The target was the transcription termination/antitermination protein NusG from a candidate division WOR-3 bacterium.

Target sequence: MTEKNSELTERKWLIFQTFSGKEKKAFVAAQKVIKEHGLEDVVEPLLPTEFISKVVTKGRGDKKEKVRVNIEKPIYRGYLFVGVKGDKELIDKVANLLAETRLMRALTKRDEKTGEPIYAFLKEEEVEELKKKIEIEQQKKEQKVPYLEGERVKVLIGDYEGMIGTVEEVYPQKRKLKVLIHLLNRTTPIYIDFDGVEKAG

Starting binder sequence: MTVEELDQEGMLLSISYLRTKDPAVQKKARKIANEALPRLRKTLEKNGDLSEDEYYQVENLAPYADPEQAAAILSALEAAQ

Computed backbone of the complex, before any changes:
Amino acid sequence: MTEKNSELTERKWLIFQTFSGKEKKAFVAAQKVIKEHGLEDVVEPLLPTEFISKVVTKGRGDKKEKVRVNIEKPIYRGYLFVGVKGDKELIDKVANLLAETRLMRALTKRDEKTGEPIYAFLKEEEVEELKKKIEIEQQKKEQKVPYLEGERVKVLIGDYEGMIGTVEEVYPQKRKLKVLIHLLNRTTPIYIDFDGVEKAG
Amino acid sequence: MTVEELDQEGMLLSISYLRTKDPAVQKKARKIANEALPRLRKTLEKNGDLSEDEYYQVENLAPYADPEQAAAILSALEAAQ
Repeated sequence: MTEKNSELTERKWLIFQTFSGKEKKAFVAAQKVIKEHGLEDVVEPLLPTEFISKVVTKGRGDKKEKVRVNIEKPIYRGYLFVGVKGDKELIDKVANLLAETRLMRALTKRDEKTGEPIYAFLKEEEVEELKKKIEIEQQKKEQKVPYLEGERVKVLIGDYEGMIGTVEEVYPQKRKLKVLIHLLNRTTPIYIDFDGVEKAG
Repeated sequence: MTVEELDQEGMLLSISYLRTKDPAVQKKARKIANEALPRLRKTLEKNGDLSEDEYYQVENLAPYADPEQAAAILSALEAAQ
């Protein structure tokens, strides 16, 4: 007699709020707790990061130069995600274990029908799309970034349409630029899509 | 809603957009950011600075806001330095 073991449990993705600037520390602590409790097969932490291109001043004394560097930072500052493949009892256990680190706590919302707090979950499909986006965007050697720091661009949309600015920062994964608009005696930064500008030469 | 709650909601909408590709979700995220950033600007103007958490809330929300709202707080932050 063949017993059918078809208990498929969809992975539930908890959202944890971390202290600002402590996302990596919280991620490492979560990995440690998961390992210490033998939960690696059913619990997966995720810290989504991106690489941004930034120009910094580097050098010593009179020999200073501007150097392009890539900085890894969390895409969602102050948040960490943890997938749990299990029932509510396991989910509660994981939430409590991670809260005991004092580095993070599970985000809750009010259930509209009952008024009681419930966990704020992401769907597995949403996390899959996030992982795909991150993986594609993090291949920086193969990534074509249409703009570089220091480039002059013409603004195509918004209040600064028609004006010329200088690219200060490039965010390849968000497809955004920080552009410095030079108007009269003032420099005004704006945050604009790649599609909202064109090269000005 | 508090600025912290607006930040949380904006994050959730951003991730939901990855799955749905629904312009209505993106519009809601913009509305959230447009509400939160002026409050953060008022805090900056009153206190002369933002807390570390508030600075990261600006960083999280500015990409979703109308360009004018984002520009206003980014300009104020540069002027405060």

All structures and outcomes described here are computational predictions, and none was measured experimentally.

## Design 1

The starting binder, the first parent, received three substitutions: isoleucine 15 to phenylalanine, leucine 18 to asparagine and alanine 71 to lysine. In its first helix, Ile15 had rested against target Tyr76, Phe81, Leu122 and Glu126, and Leu18 against target Leu130, while Ala71 in the fourth helix only grazed target Ile190. Predicted binding was greatly reduced, and the parent was kept. The variant could not be placed reliably on the target. Added bulk at 15 or polarity at 18 may have disturbed a largely hydrophobic patch.

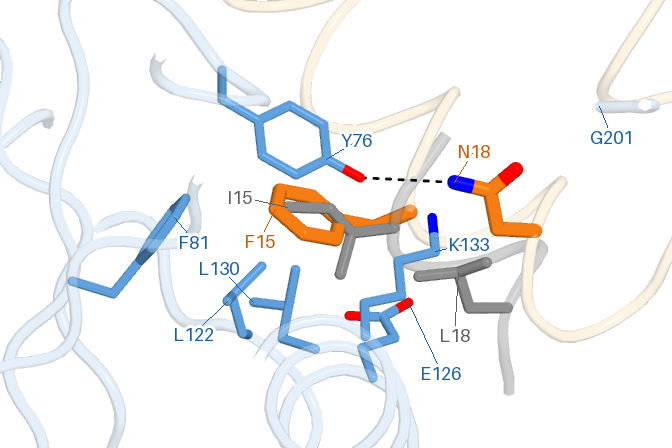
Isoleucine 15 to phenylalanine and leucine 18 to asparagine near target Tyr76, Phe81 and Leu130, with old side chains gray, new ones orange and target residues blue. Throughout, dashed lines are the polar contacts of just the one model drawn; the description keeps to bonds found in a majority of the models.

## Design 2

The substitutions were glutamate 4 to proline, serine 16 to lysine and glutamate 68 to alanine. Glu4 had made a hydrogen bond to target Gln17 and a salt bridge to target Arg105, Ser16 had brushed target Glu126, and Glu68 had lain against target Asp159. In this binder, the combination boosted predicted binding, and it became the parent. Pro4 and Ala68 made no persistent contact, and Lys16 stayed marginal. Binder Ile15 now reached target Leu130, and binder Glu52 met target Ser20. Relief of repulsion from Asp159 may have helped, although no substitution was tested separately.

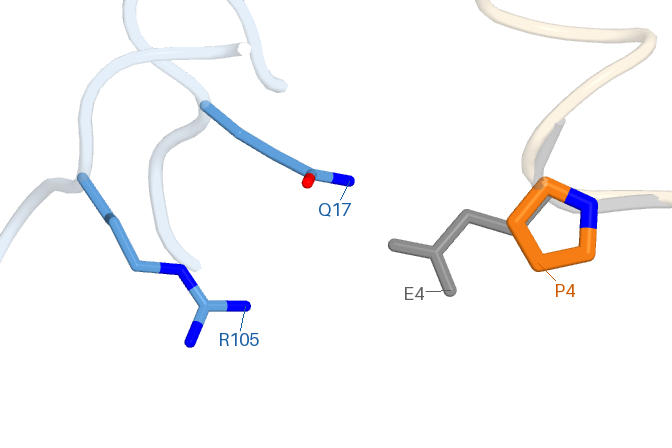
Glutamate 4 to proline, with target Gln17 and Arg105.

## Design 3

Leucine 18, which lay against target Leu130, was changed to lysine. The variant was predicted to bind worse than the parent and was dropped. Lys18 only skimmed target Tyr76. Along the same helix, Met11 lost target Phe81, Ser14 lost its hydrogen bond to target Tyr76, and Ile15 lost target Leu130. A charged side chain probably suited this hydrophobic site poorly and loosened its neighbors.

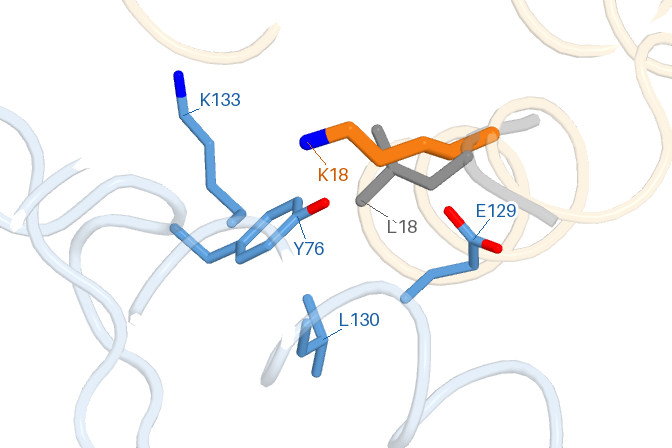
Leucine 18 to lysine, with target Tyr76, Glu129, Leu130 and Lys133.

## Design 4

The third helix received glutamate 52 to glutamine, aspartate 53 to glutamate and asparagine 60 to tyrosine. Glu52 had touched target Ser20, Asp53 had hydrogen-bonded to it, and Asn60 had lain against target Arg77, bonding to its backbone. The modelled affinity came out far behind that of the parent, which was retained. No dependable binding geometry emerged. A tyrosine ring may have been unable to reproduce the short amide's backbone hydrogen bond.

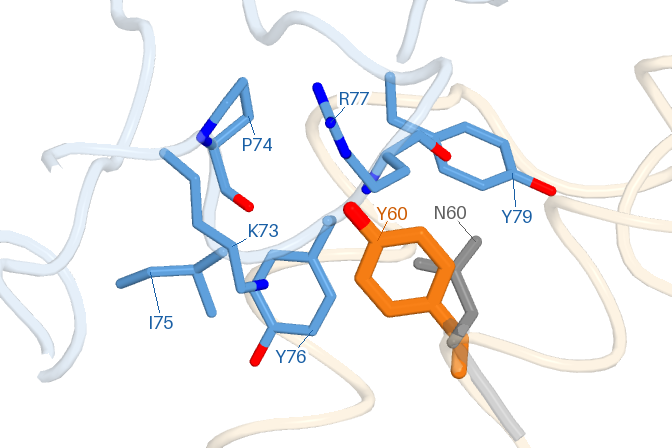
Asparagine 60 to tyrosine, overlaid on the parent's pose, with target Tyr76, Arg77 and Tyr79.

## Design 5

Leucine 12 was changed to alanine, glutamate 52 to valine and aspartate 53 to glutamate. Leu12 had lightly touched target Ile15 and Leu122, and both acidic residues had contacted target Ser20. The variant seemed, by prediction, to bind much less strongly and was set aside. Its position on the target was uncertain. It shared Glu53 with design 4, so the longer side chain may have fitted poorly beside Ser20.

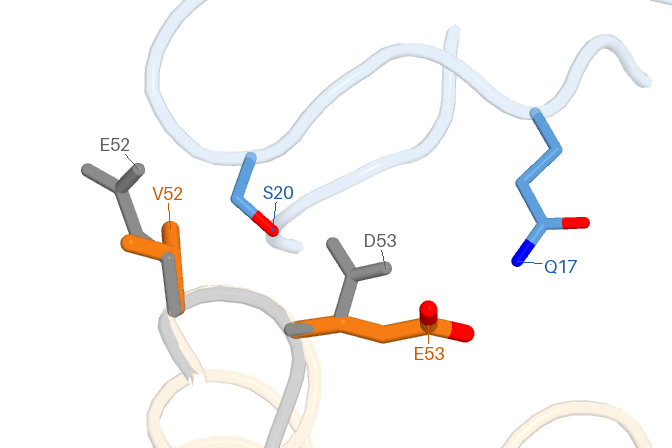
Aspartate 53 to glutamate and glutamate 52 to valine, overlaid on the parent's pose, with target Gln17 and Ser20.

## Design 6

This design combined isoleucine 15 to tyrosine, lysine 16 to phenylalanine and tyrosine 56 to isoleucine. Ile15 had filled the patch around target Phe81, Lys16 had grazed target Glu126, and Tyr56 had covered target Ser20, Gly21 and Arg77. Computed binding fell sharply, so the parent stood. No well-defined complex was obtained. As in design 1, a ring at 15 may have been too large, and isoleucine lacked the flat face that Tyr56 could offer Arg77.

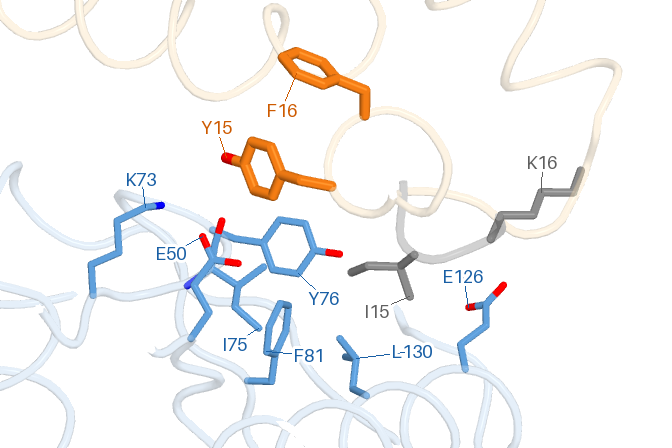
Isoleucine 15 to tyrosine and lysine 16 to phenylalanine, overlaid on the parent's pose, with target Tyr76, Phe81, Glu126 and Leu130.

## Design 7

Glutamine 8 was changed to phenylalanine, lysine 16 to tyrosine and tyrosine 56 to tryptophan. Gln8 had rested on target Tyr79 and Leu107, Lys16 near target Glu126, and Tyr56 on target Ser20, Gly21 and Arg77. Together, the substitutions greatly reduced predicted binding and were discarded. The binder had no settled placement. Larger rings may have crowded the interface, and since Trp56 was still aromatic, shape could matter there as well.

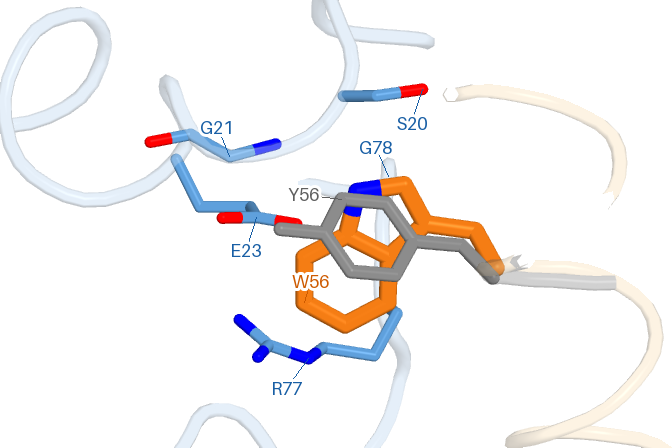
Tyrosine 56 to tryptophan, overlaid on the parent's pose, with target Ser20, Gly21 and Arg77.

## Design 8

The substitutions were methionine 11 to alanine, leucine 18 to arginine and aspartate 53 to serine. Met11 had nestled among target Ile15, Tyr76, Tyr79 and Phe81, while Leu18 met target Leu130 and Asp53 bonded to target Ser20. The variant was expected to bind far worse and was not kept. It docked unreliably. Alanine probably left the aromatic cluster unfilled, and Arg18 brought the same charge as the lysine of design 3.

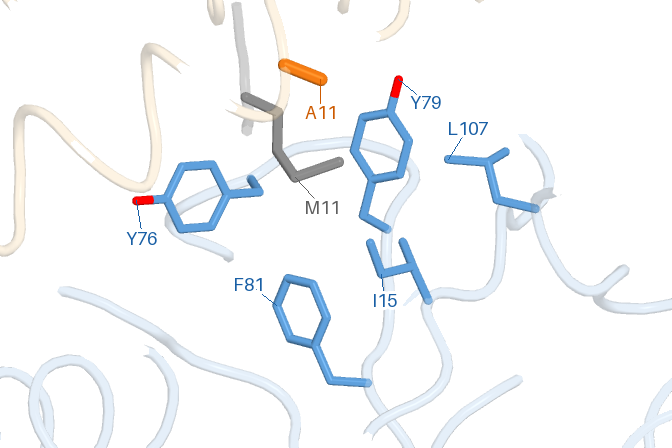
Methionine 11 to alanine, overlaid on the parent's pose, with target Ile15, Tyr76, Tyr79 and Phe81.

## Design 9

The first helix received aspartate 7 to glutamine, isoleucine 15 to phenylalanine and leucine 18 to glycine. Asp7 had hydrogen-bonded to target Tyr79, and Ile15 and Leu18 had shared target Leu130. Predicted affinity came out far behind, leaving the parent in place. The bound arrangement was unresolved. Besides the recurring ring at 15, glycine removed a hydrophobic side chain and may have destabilized the helix.

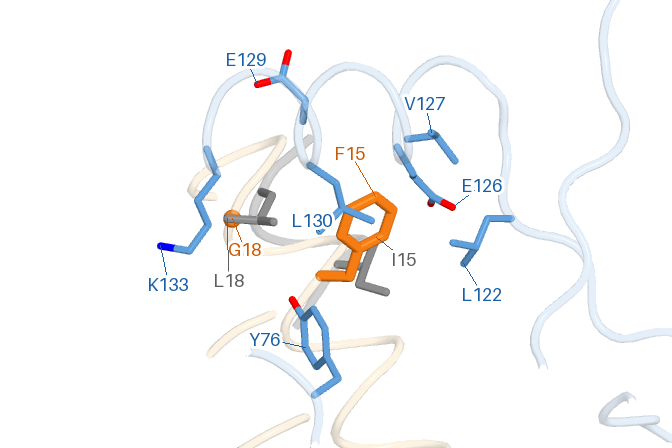
Isoleucine 15 to phenylalanine and leucine 18 to glycine, overlaid on the parent's pose, with target Tyr76, Leu122 and Leu130.

## Design 10

Arginine 41 was changed to isoleucine, leucine 44 to tyrosine and asparagine 60 to serine. The first two, in the second helix, had made no lasting target contact, whereas Asn60 had bonded to the backbone of target Arg77. In the prediction, the variant appeared to bind much less strongly, and it was abandoned. None of the new residues held a contact, and binder Glu52 lost target Ser20. Serine was probably too short to reach the backbone, although the other substitutions might have disturbed the binder's fold.

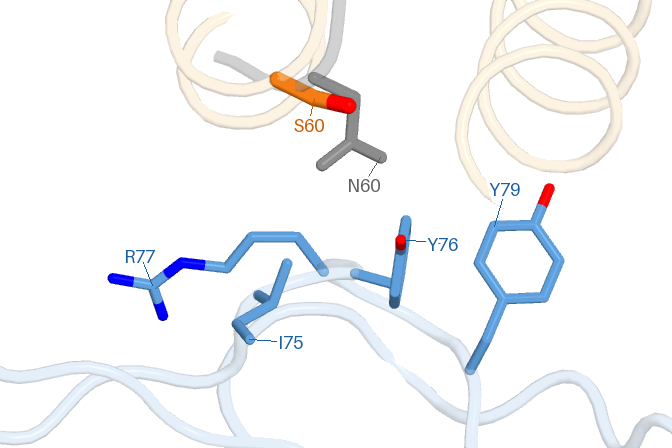
Asparagine 60 to serine, with target Tyr76, Arg77 and Tyr79.

## Design 11

This design combined leucine 12 to phenylalanine, leucine 18 to alanine and aspartate 53 to glutamate. Leu12 had skirted target Ile15 and Leu122, Leu18 had met target Leu130, and Asp53 had bonded to target Ser20. Modelled binding was greatly reduced, and the parent remained. No trustworthy complex resulted. Alanine may have been too small to cover Leu130, but Phe12 or Glu53 could also have been responsible.

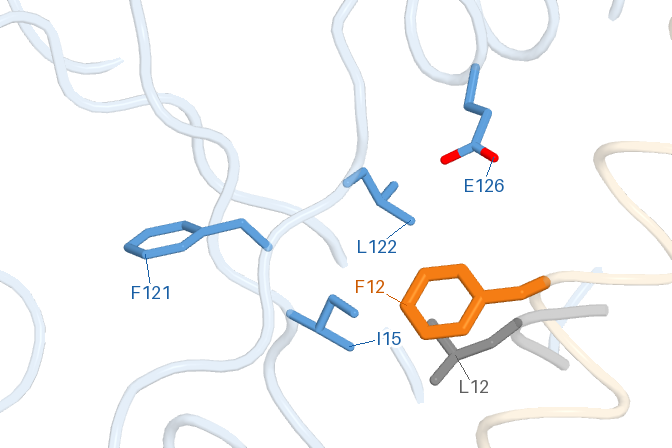
Leucine 12 to phenylalanine, with target Ile15, Phe121, Leu122 and Glu126.

## Design 12

Leucine 12 was changed to alanine, arginine 19 to lysine and glutamate 59 to valine. Leu12 had bordered target Ile15 and Leu122. Arg19 had lain near target Lys123 and against Glu125, forming a salt bridge with Glu126, and Glu59 had paired with target Arg77. In this binder, the substitutions strongly reduced predicted binding and were not adopted. The docking was indeterminate. Lysine preserved the charge at 19, whereas valine could not form a salt bridge, making position 59 a plausible contributor.

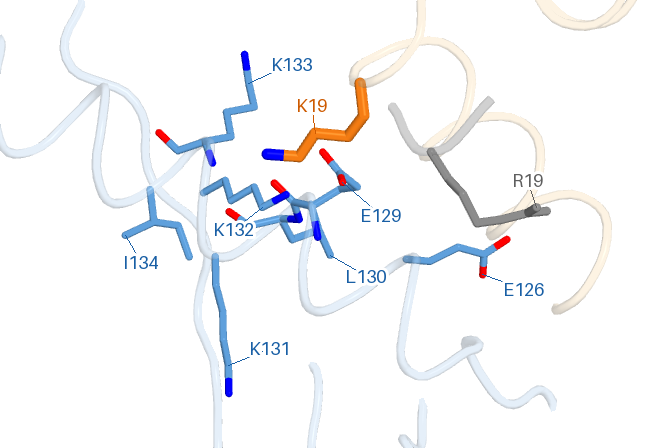
Arginine 19 to lysine, overlaid on the parent's pose, with target Glu126, Glu129 and Leu130.

## Design 13

Glutamine 57, a third-helix residue with no consistent target contact, was changed to arginine. The variant was predicted to bind better and became the parent. Arg57 hydrogen-bonded to target Ser20 and to the backbone of target Arg77. Binder Gln8 gained a backbone hydrogen bond with target Tyr79 and binder Arg19 met target Lys123, while binder Glu52 lost target Ser20. The length and hydrogen-bond donors of arginine probably let it bridge target loops that glutamine had not engaged.

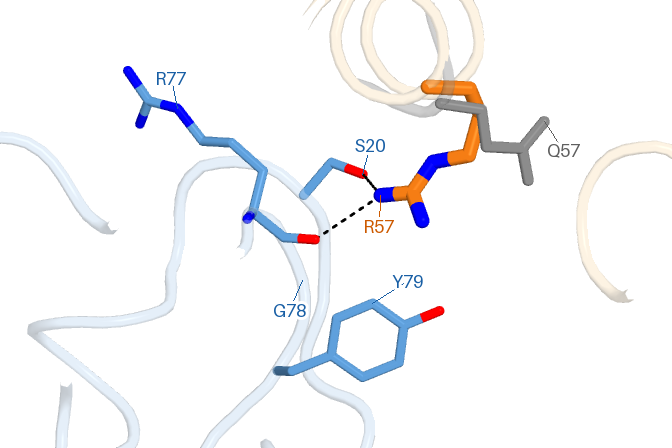
Glutamine 57 to arginine, with target Ser20, Arg77, Gly78 and Tyr79.

## Design 14

The substitutions were proline 4 to glutamine, alanine 68 to glutamate and alanine 71 to glycine. Pro4 had grazed target Tyr79, and neither alanine had held a contact. Computed affinity came out ahead, and this variant became the parent. Gln4 lightly touched target Gln17 and Tyr79, Glu68 brushed target His182, Leu183 and Leu184, and Gly71 approached target Ile164. These faint contacts did not explain the gain. The restored Glu68 now lay by different target residues, suggesting that the fourth helix had shifted and that glutamate itself was tolerated.

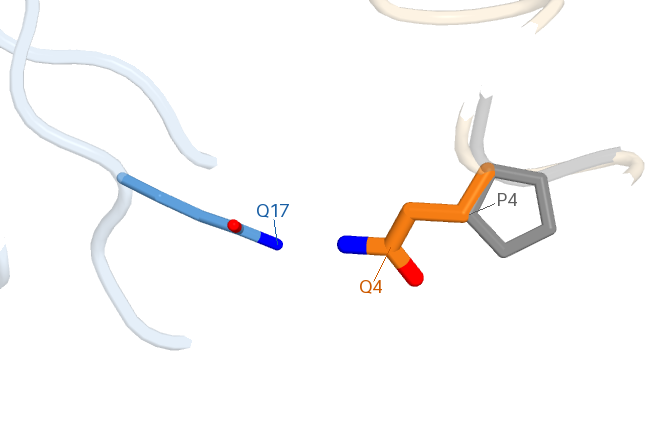
Proline 4 to glutamine beside target Gln17, with the previous binder overlaid on the new pose.

## Design 15

Isoleucine 15 was changed to arginine, glutamate 59 to arginine and asparagine 60 to glutamine. Ile15 had occupied the patch around target Phe81, Glu59 had formed salt bridges with target Lys73 and Arg77, and Asn60 had touched target Tyr76 and bonded to the Arg77 backbone. The variant seemed, by prediction, to bind much less strongly and was discarded. No credible placement was found. Arg15 probably put charge in a hydrophobic site, Arg59 would have faced like charges, and Gln60 may have been too long.

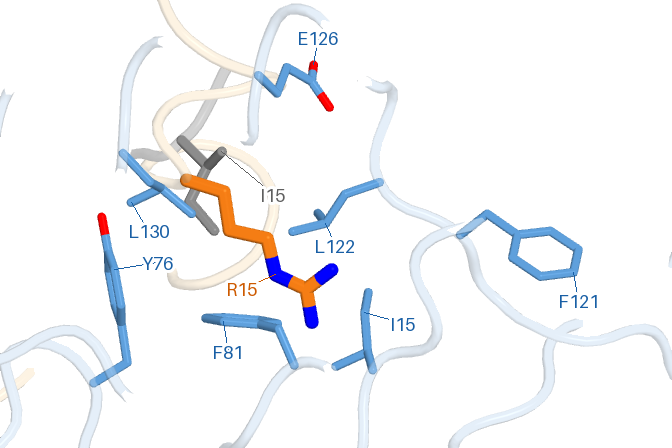
Isoleucine 15 to arginine, overlaid on the parent's pose, with target Tyr76, Phe81, Leu122 and Leu130.

## Final design

Design 14 was the best overall, with a confidently modelled interface and far better predicted binding than the start. Its net substitutions were glutamate 4 to glutamine, serine 16 to lysine, glutamine 57 to arginine and alanine 71 to glycine.

Final binder sequence: MTVQELDQEGMLLSIKYLRTKDPAVQKKARKIANEALPRLRKTLEKNGDLSEDEYYRVENLAPYADPEQAGAILSALEAAQ

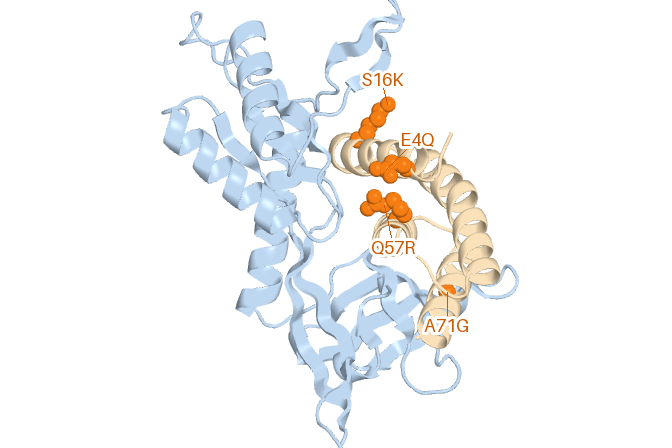
The final complex, with the target pale blue, the binder pale orange and side chains differing from the start as orange spheres.

The predictions favored nonaromatic hydrophobic residues at binder positions 11, 15 and 18, covering target Tyr76, Tyr79, Phe81, Leu122 and Leu130. Polar and charged residues bordered this patch, with binder Asp7 and Gln8 bonding to target Tyr79, Ser14 to target Tyr76, and Arg19 to target Glu126. Around target Arg77, the favored binder residues were tyrosine at 56, a long hydrogen-bond donor at 57, an acid at 59 and a short amide at 60. The final binder also reached target Arg152 through the backbone of Ala62 and Ala65, and target Lys154 through Glu78, although these positions were never varied.

Only the preferences for Leu18 over lysine and Arg57 over glutamine rested on single substitutions. With that caveat, the predictions argued against rings or charge at 15, small or polar residues at 18, truncating Met11, removing the acid at 59, and replacing Asp53, Tyr56 or Asn60.